# Nanobody designs against a Rab-GAP TBC domain

The target was a Rab-GAP TBC domain-containing protein from the fish group Percomorphaceae, and the binder was a nanobody of 121 residues.

Target sequence: MKVQWKSVSEEQEMRNSLLRGYRNLIERDVNRTDRNNTFFSGNDNPGLTLLHDVLMTYCMYNFDLGYVQGMSDLLAPLLFVTQNEVESFWCLTGFMDLVHLNFEESQEAMKKQLLQLSLLLRALDPELCDFLDSQDSGSLCFCFRWLLIWFKREFSFEDILTLWEVLWTRLPCENFHLLVACSILESQRGELIGRSVV

Starting nanobody: QVQLQESGGGLVQAGGSLRLSCAASGTILKRENVGWYRQAPGKEREFVAAIWGFGIIEYADSVKGRFTISRDNAKNTVYLQMNSLKPEDTAVYYCAVSLDIDFRPDNFDYWGQGTQVTVSS

The site spanned target helices and loops, with arginines R28, R32, R145 and R153 alongside nonpolar residues such as F144, L148 and I149. Numbering is sequential along each chain, not by an antibody scheme.

All structures and effects described here were computed from models of the interface, not measured. The parent sequence is the best design up to that point. Substitutions are always in the binder, and the residues they contact are the target's.

## 1. D100L and D102S

In CDR3, D100 formed salt bridges with target R32 and R153, and D102 with R145 and R153. Together, D100L and D102S probably impaired binding severely. No reliable pose emerged, plausibly because a cluster of arginines had lost two negative partners.

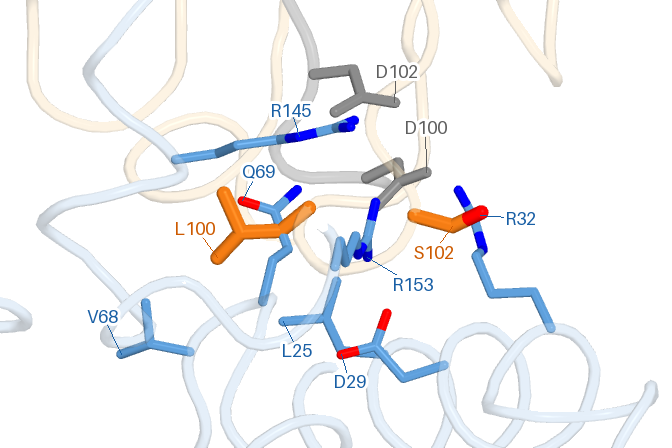
D100L and D102S are overlaid on the parent's pose near target R32, R145 and R153, with old side chains gray, new ones orange and target residues blue. Here and below, any dashes link polar atoms that lie close in one sampled model; some don't hold up in repeat predictions, and the text doesn't count them.

## 2. D102Q and Y110F

D102 paired with target R145 and R153, while Y110 only grazed R28. Given D102Q and Y110F, the variant was expected to fall far short of the parent sequence in binding. Its placement was uncertain. Glutamine is neutral and longer than aspartate, which made it the likelier cause, though neither substitution was tested alone.

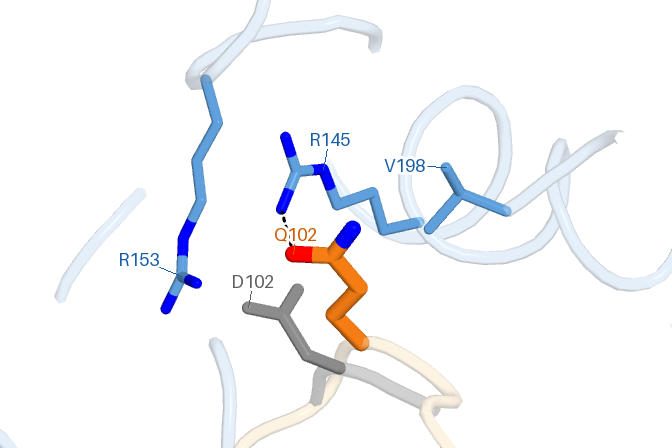
D102Q is shown with target R145 and R153.

## 3. F54M, D102N, D109L and Y110V

F54 in CDR2 lay against target Q107 and F144. D102 bridged to R145 and R153, D109 bridged to R28 and R32, and Y110 brushed R28. The four substitutions made the nanobody bind about the same in the prediction.

M54 kept the old contacts, N102 hydrogen-bonded to R145, and L109 and V110 had no lasting partners. Charge at 102 therefore seemed dispensable here, given a polar side chain of aspartate's size. New contacts from binder I28 and R31 to target L25 may have offset some losses.

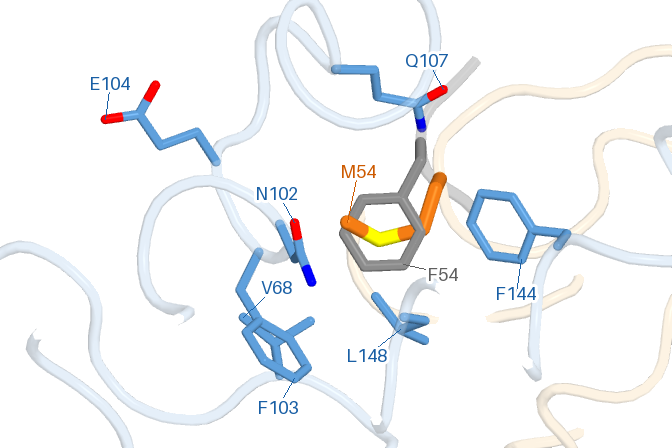
F54M is shown with target Q107 and F144.

## 4. I28P, G53W and L99F

I28 in CDR1 rested on target L18, G53 in CDR2 hardly reached Q107, and L99 in CDR3 lay against L25 and R28. With I28P, G53W and L99F, the variant was a stronger predicted binder and became the parent sequence.

W53 packed against V68, Q69, F144 and L148, while F99 kept leucine's partners and P28 had none. Burying a large ring where there had been no side chain was the likeliest source of the gain, although it was not isolated.

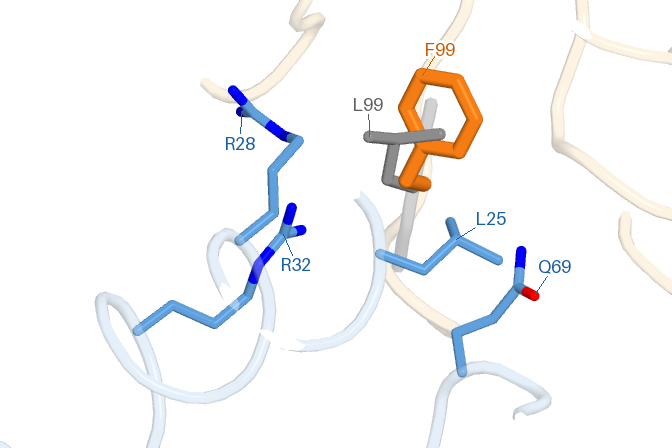
L99F is shown with target L25, R28, R32 and Q69.

## 5. G55L and N107D

G55 in CDR2 skimmed target Q107, and N107 in CDR3 skimmed R32. With G55L and N107D, predicted binding stayed put, and the parent sequence was retained. L55 reached K111, but D107 found no steady partner. An extra acid near the arginines apparently offered little without a salt bridge.

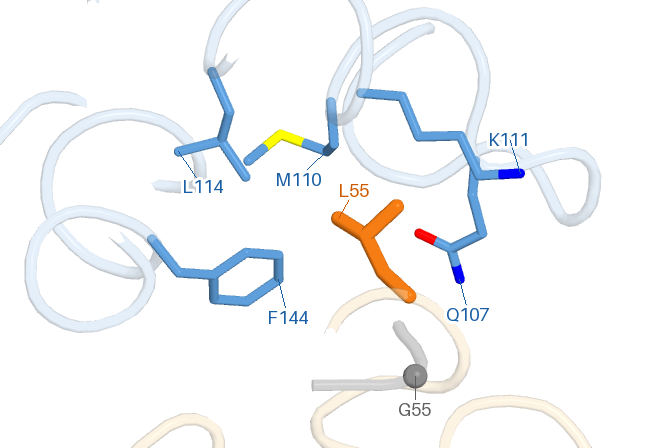
G55L is shown with target Q107, M110 and K111.

## 6. I56R, F99S, D100S and D102W

I56 packed against target C141 and F144, F99 lay on L25 and R28, and D100 and D102 paired with R32, R145 and R153. These substitutions yielded a binder modelled to grip far less firmly, with no dependable pose. Removing both acids again was a plausible cause, but two nonpolar side chains had also been replaced.

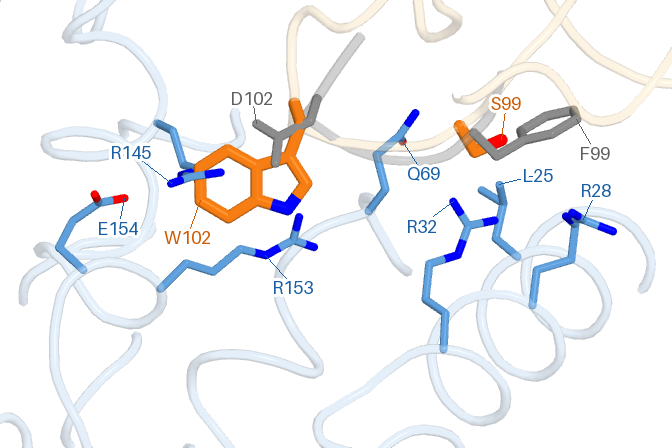
D102W and F99S are overlaid on the parent's pose near target L25, R28, R145 and R153.

## 7. E32Q and I101Y

E32 in CDR1 lightly touched target Q69. I101 in CDR3 sat in a pocket lined by Q69, R145, L148, I149 and R153. E32Q with I101Y probably impaired binding.

Q32 hydrogen-bonded to Q69, and Y101 to D73 and R153, while binder D102 stopped packing against R145. The added bonds did not explain the decline, though fitting tyrosine and its hydroxyl into the pocket may have carried a cost.

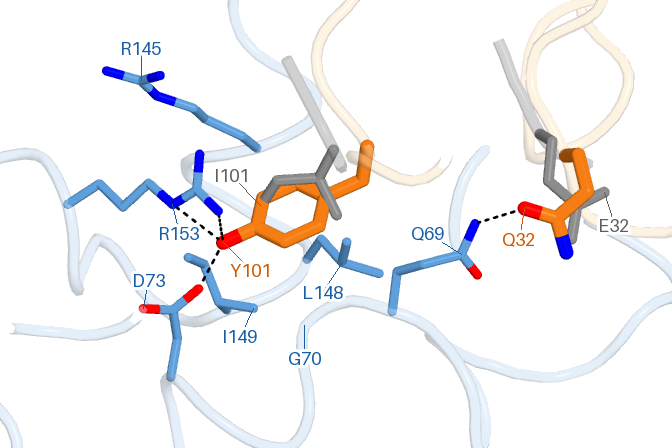
I101Y and E32Q are shown with target Q69, D73, R145 and R153.

## 8. R31N, S98A, F99Q and I101F

R31 in CDR1 touched target V68 and the backbone of target F103. S98 had no steady partner, F99 lay on L25 and R28, and I101 occupied its pocket. Given these substitutions, the variant was expected to roughly equal the parent sequence in binding.

F101 extended its packing to R32, G70 and F144. Backbone hydrogen bonds linked N31 to Q69, and A98 and Q99 to R28. However, the binder's D102 lost its bridge to R153 and its D109 lost R32, so gains and losses may have cancelled.

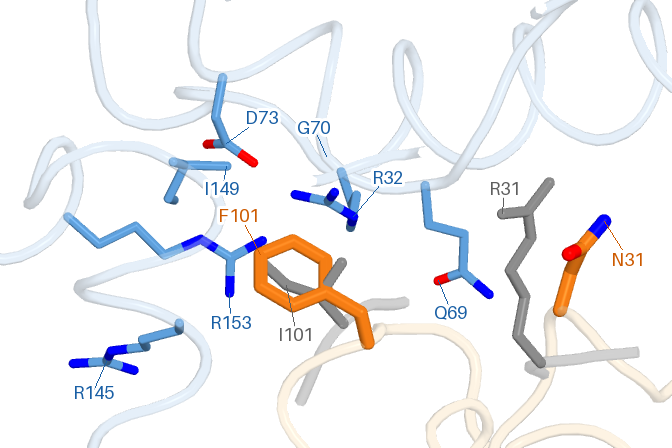
I101F and R31N are shown with target Q69, R145, I149 and R153.

## 9. G55M and D100F

G55 had little contact with target Q107, whereas D100 bridged R32 and R153. G55M and D100F made the nanobody a much poorer predicted binder, without a settled pose. Since position 55 had already accepted leucine, the more likely problem was a neutral ring replacing the acid between two arginines.

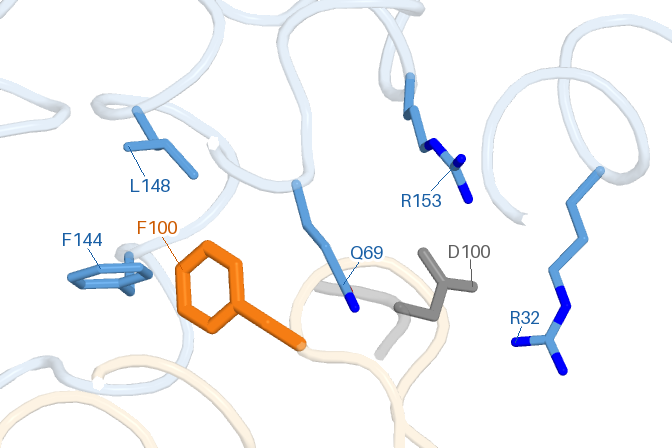
D100F is shown with target R32, Q69 and R153.

## 10. E32D and F54M

E32 grazed target Q69, and F54 now packed against Q107, M110 and F144. As a variant of the parent sequence, this design was about equally effective in modelled binding. D32 remained marginal, and M54 kept Q107 and F144, although binder R31 lost its contacts with target V68 and F103. As in design 3, methionine seemed an adequate nonpolar substitute for the ring.

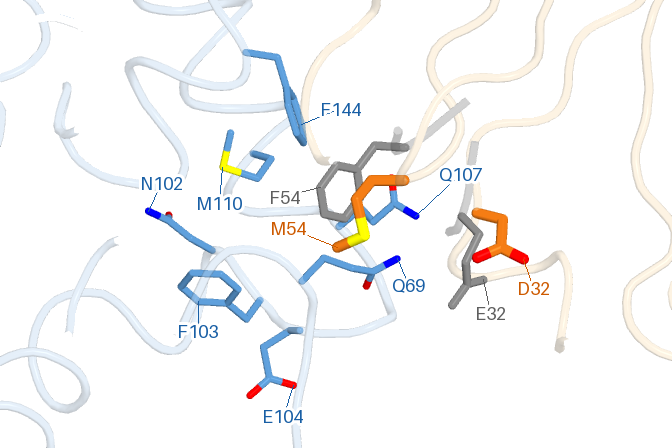
F54M and E32D are shown with target Q69, Q107, M110 and F144.

## 11. R31Y, G55P, I101R and D109T

R31 contacted target V68 and F103, G55 skimmed Q107, I101 filled its pocket, and D109 paired with R32. With all four substitutions, predicted binding dropped sharply, and no convincing pose remained. R101 would have brought positive charge beside target R145 and R153, though proline at 55 could also have distorted CDR2.

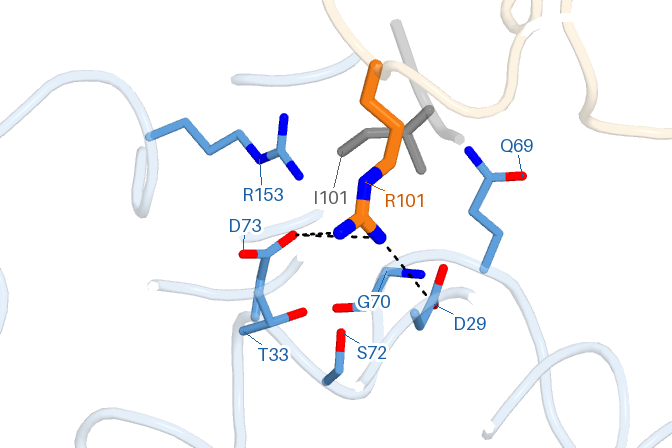
I101R is shown with target Q69, D73 and R153.

## 12. F54I, I101D and N107W

F54 lay against target Q107, M110 and F144, I101 sat by L148 and I149, and N107 brushed R32. This combination yielded a binder expected to hold the target much less firmly. It could not be placed reliably. Despite the nearby arginines, aspartate may have been a poor fit for a partly nonpolar pocket near target D73, but the other substitutions could have contributed.

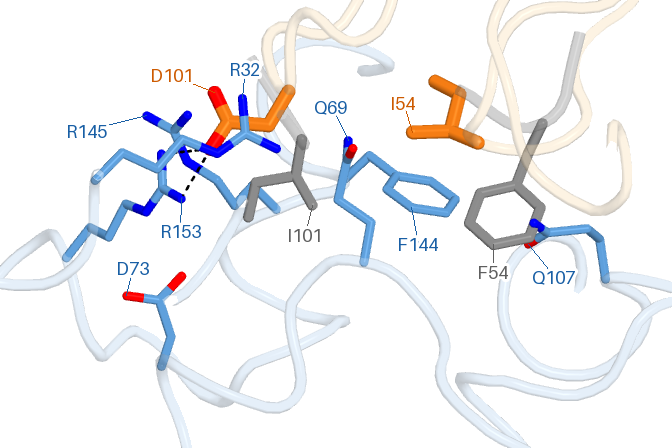
I101D and F54I are shown with target D73, Q107, F144, R145 and R153.

## 13. R31L and F99D

R31 touched target V68 and F103, and F99 rested on L25 and R28. R31L with F99D probably made little difference to binding.

L31 packed against L25, and D99 formed salt bridges with R28 and R32. However, D99 also sat near the like charge of target D29, and binder D100 lost its bridge to R32. The new acid seemed partly to compete for an arginine that already had a partner.

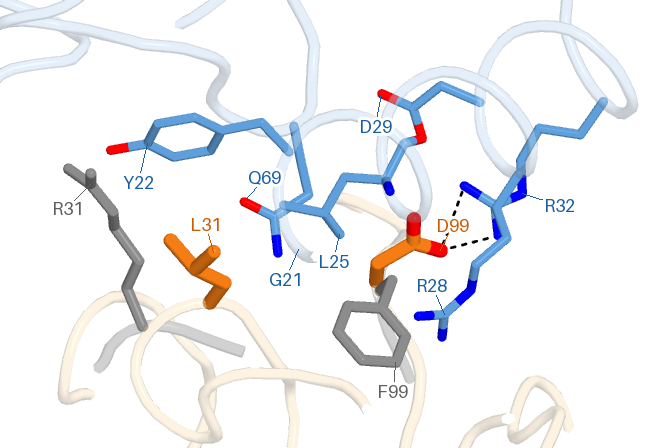
F99D and R31L are shown with target L25, R28, D29 and R32.

## 14. W53V, D102L, N107F and D109G

W53 covered target V68, Q69, F144 and L148. D102 paired with R145 and R153, N107 grazed R32, and D109 bridged to R32. Given these substitutions, the variant was expected to bind far more weakly than the parent sequence. No credible pose was found. Shrinking the tryptophan and placing leucine beside the arginines were both plausible causes.

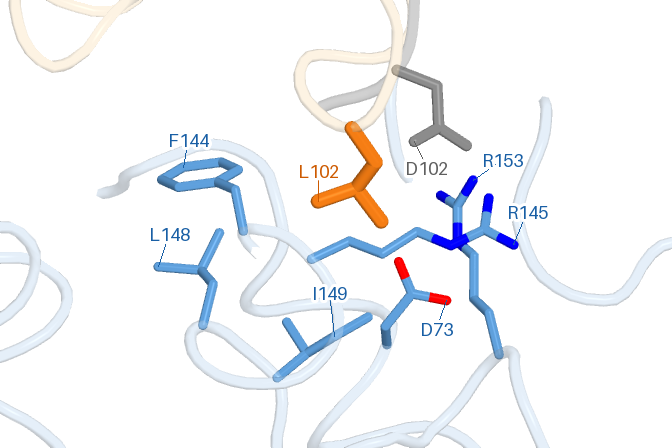
D102L is shown with target R145, L148 and R153.

## 15. E58K and I101V

E58, at the end of CDR2, had no steady partner, while I101 reached target Q69, R145, L148, I149 and R153. E58K and I101V made the nanobody bind better in the prediction, and this design became the parent sequence.

K58 also lacked a steady partner, and V101 kept only Q69, R145 and L148. Elsewhere, binder E32 gained a salt bridge to R28, and F99 reached D29 and Y67. The substituted residues' own contacts did not explain the gain.

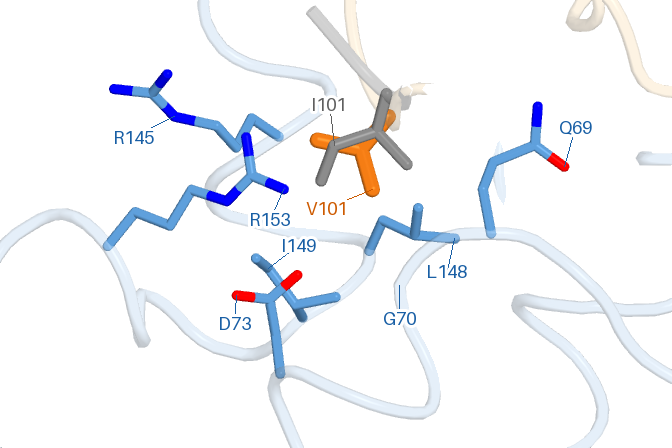
I101V is shown with target Q69, R145, L148 and I149.

## 16. N33S, F54P, V101I and F103N

Binder N33 in CDR1 and F103 in CDR3 had no steady partners. F54 now touched only target F144, and V101 contacted Q69, R145 and L148. The variant was a stronger predicted binder than the parent sequence and replaced it.

P54 packed against Q107, M110, K111, L114 and F144. I101 regained I149 and R153 and added G70, N103 hydrogen-bonded to the backbone of C141, and S33 stayed out of contact. Closer packing by both loops probably helped, although no single substitution could be credited.

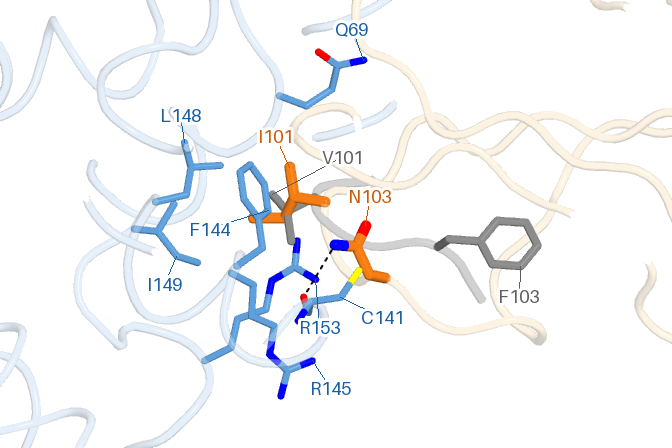
V101I and F103N are shown with target C141, R145, L148, I149 and R153.

## What the predictions favored

Design 16 was the best overall, with a confidently modelled interface and much better predicted binding than the start. It carried I28P, N33S, G53W, F54P, E58K, L99F and F103N.

Final nanobody: QVQLQESGGGLVQAGGSLRLSCAASGTPLKRESVGWYRQAPGKEREFVAAIWWPGIIKYADSVKGRFTISRDNAKNTVYLQMNSLKPEDTAVYYCAVSFDIDNRPDNFDYWGQGTQVTVSS

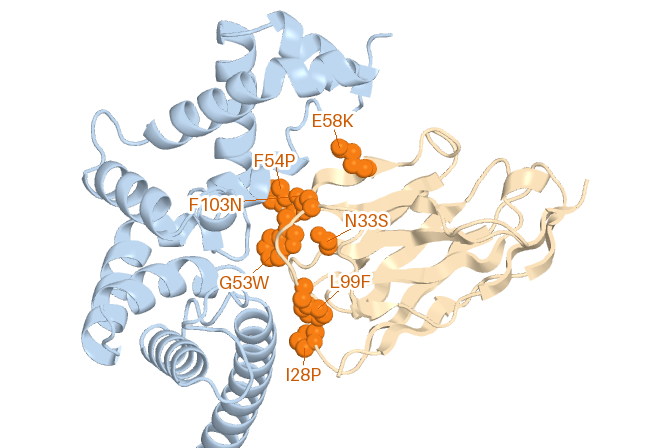
The final complex is shown with the target pale blue, the binder pale orange and side chains that differ from the start as orange spheres.

The predictions favored a CDR3 with a nonpolar residue between two short acids. Binder D100 paired with target R32 and R153, and every design that replaced it fared much worse. Position 102, facing R145, suited aspartate and tolerated asparagine in one design. Position 101 suited isoleucine or valine and accommodated phenylalanine, whereas designs with tyrosine, arginine or aspartate there lost ground.

In CDR2, the models favored tryptophan at 53 and proline at 54, covering target F144 and its neighbors. Binder F99 against target L25 and R28, and binder N103 against target C141, rounded out the interface, though position 99 also accepted glutamine or aspartate.

The changes to avoid were removing the acid at 100, putting charge at 101, and placing longer or nonpolar side chains at 102. Extra acids at 99 or 107 brought no predicted gain. Because substitutions always came in groups, these preferences remained inferences.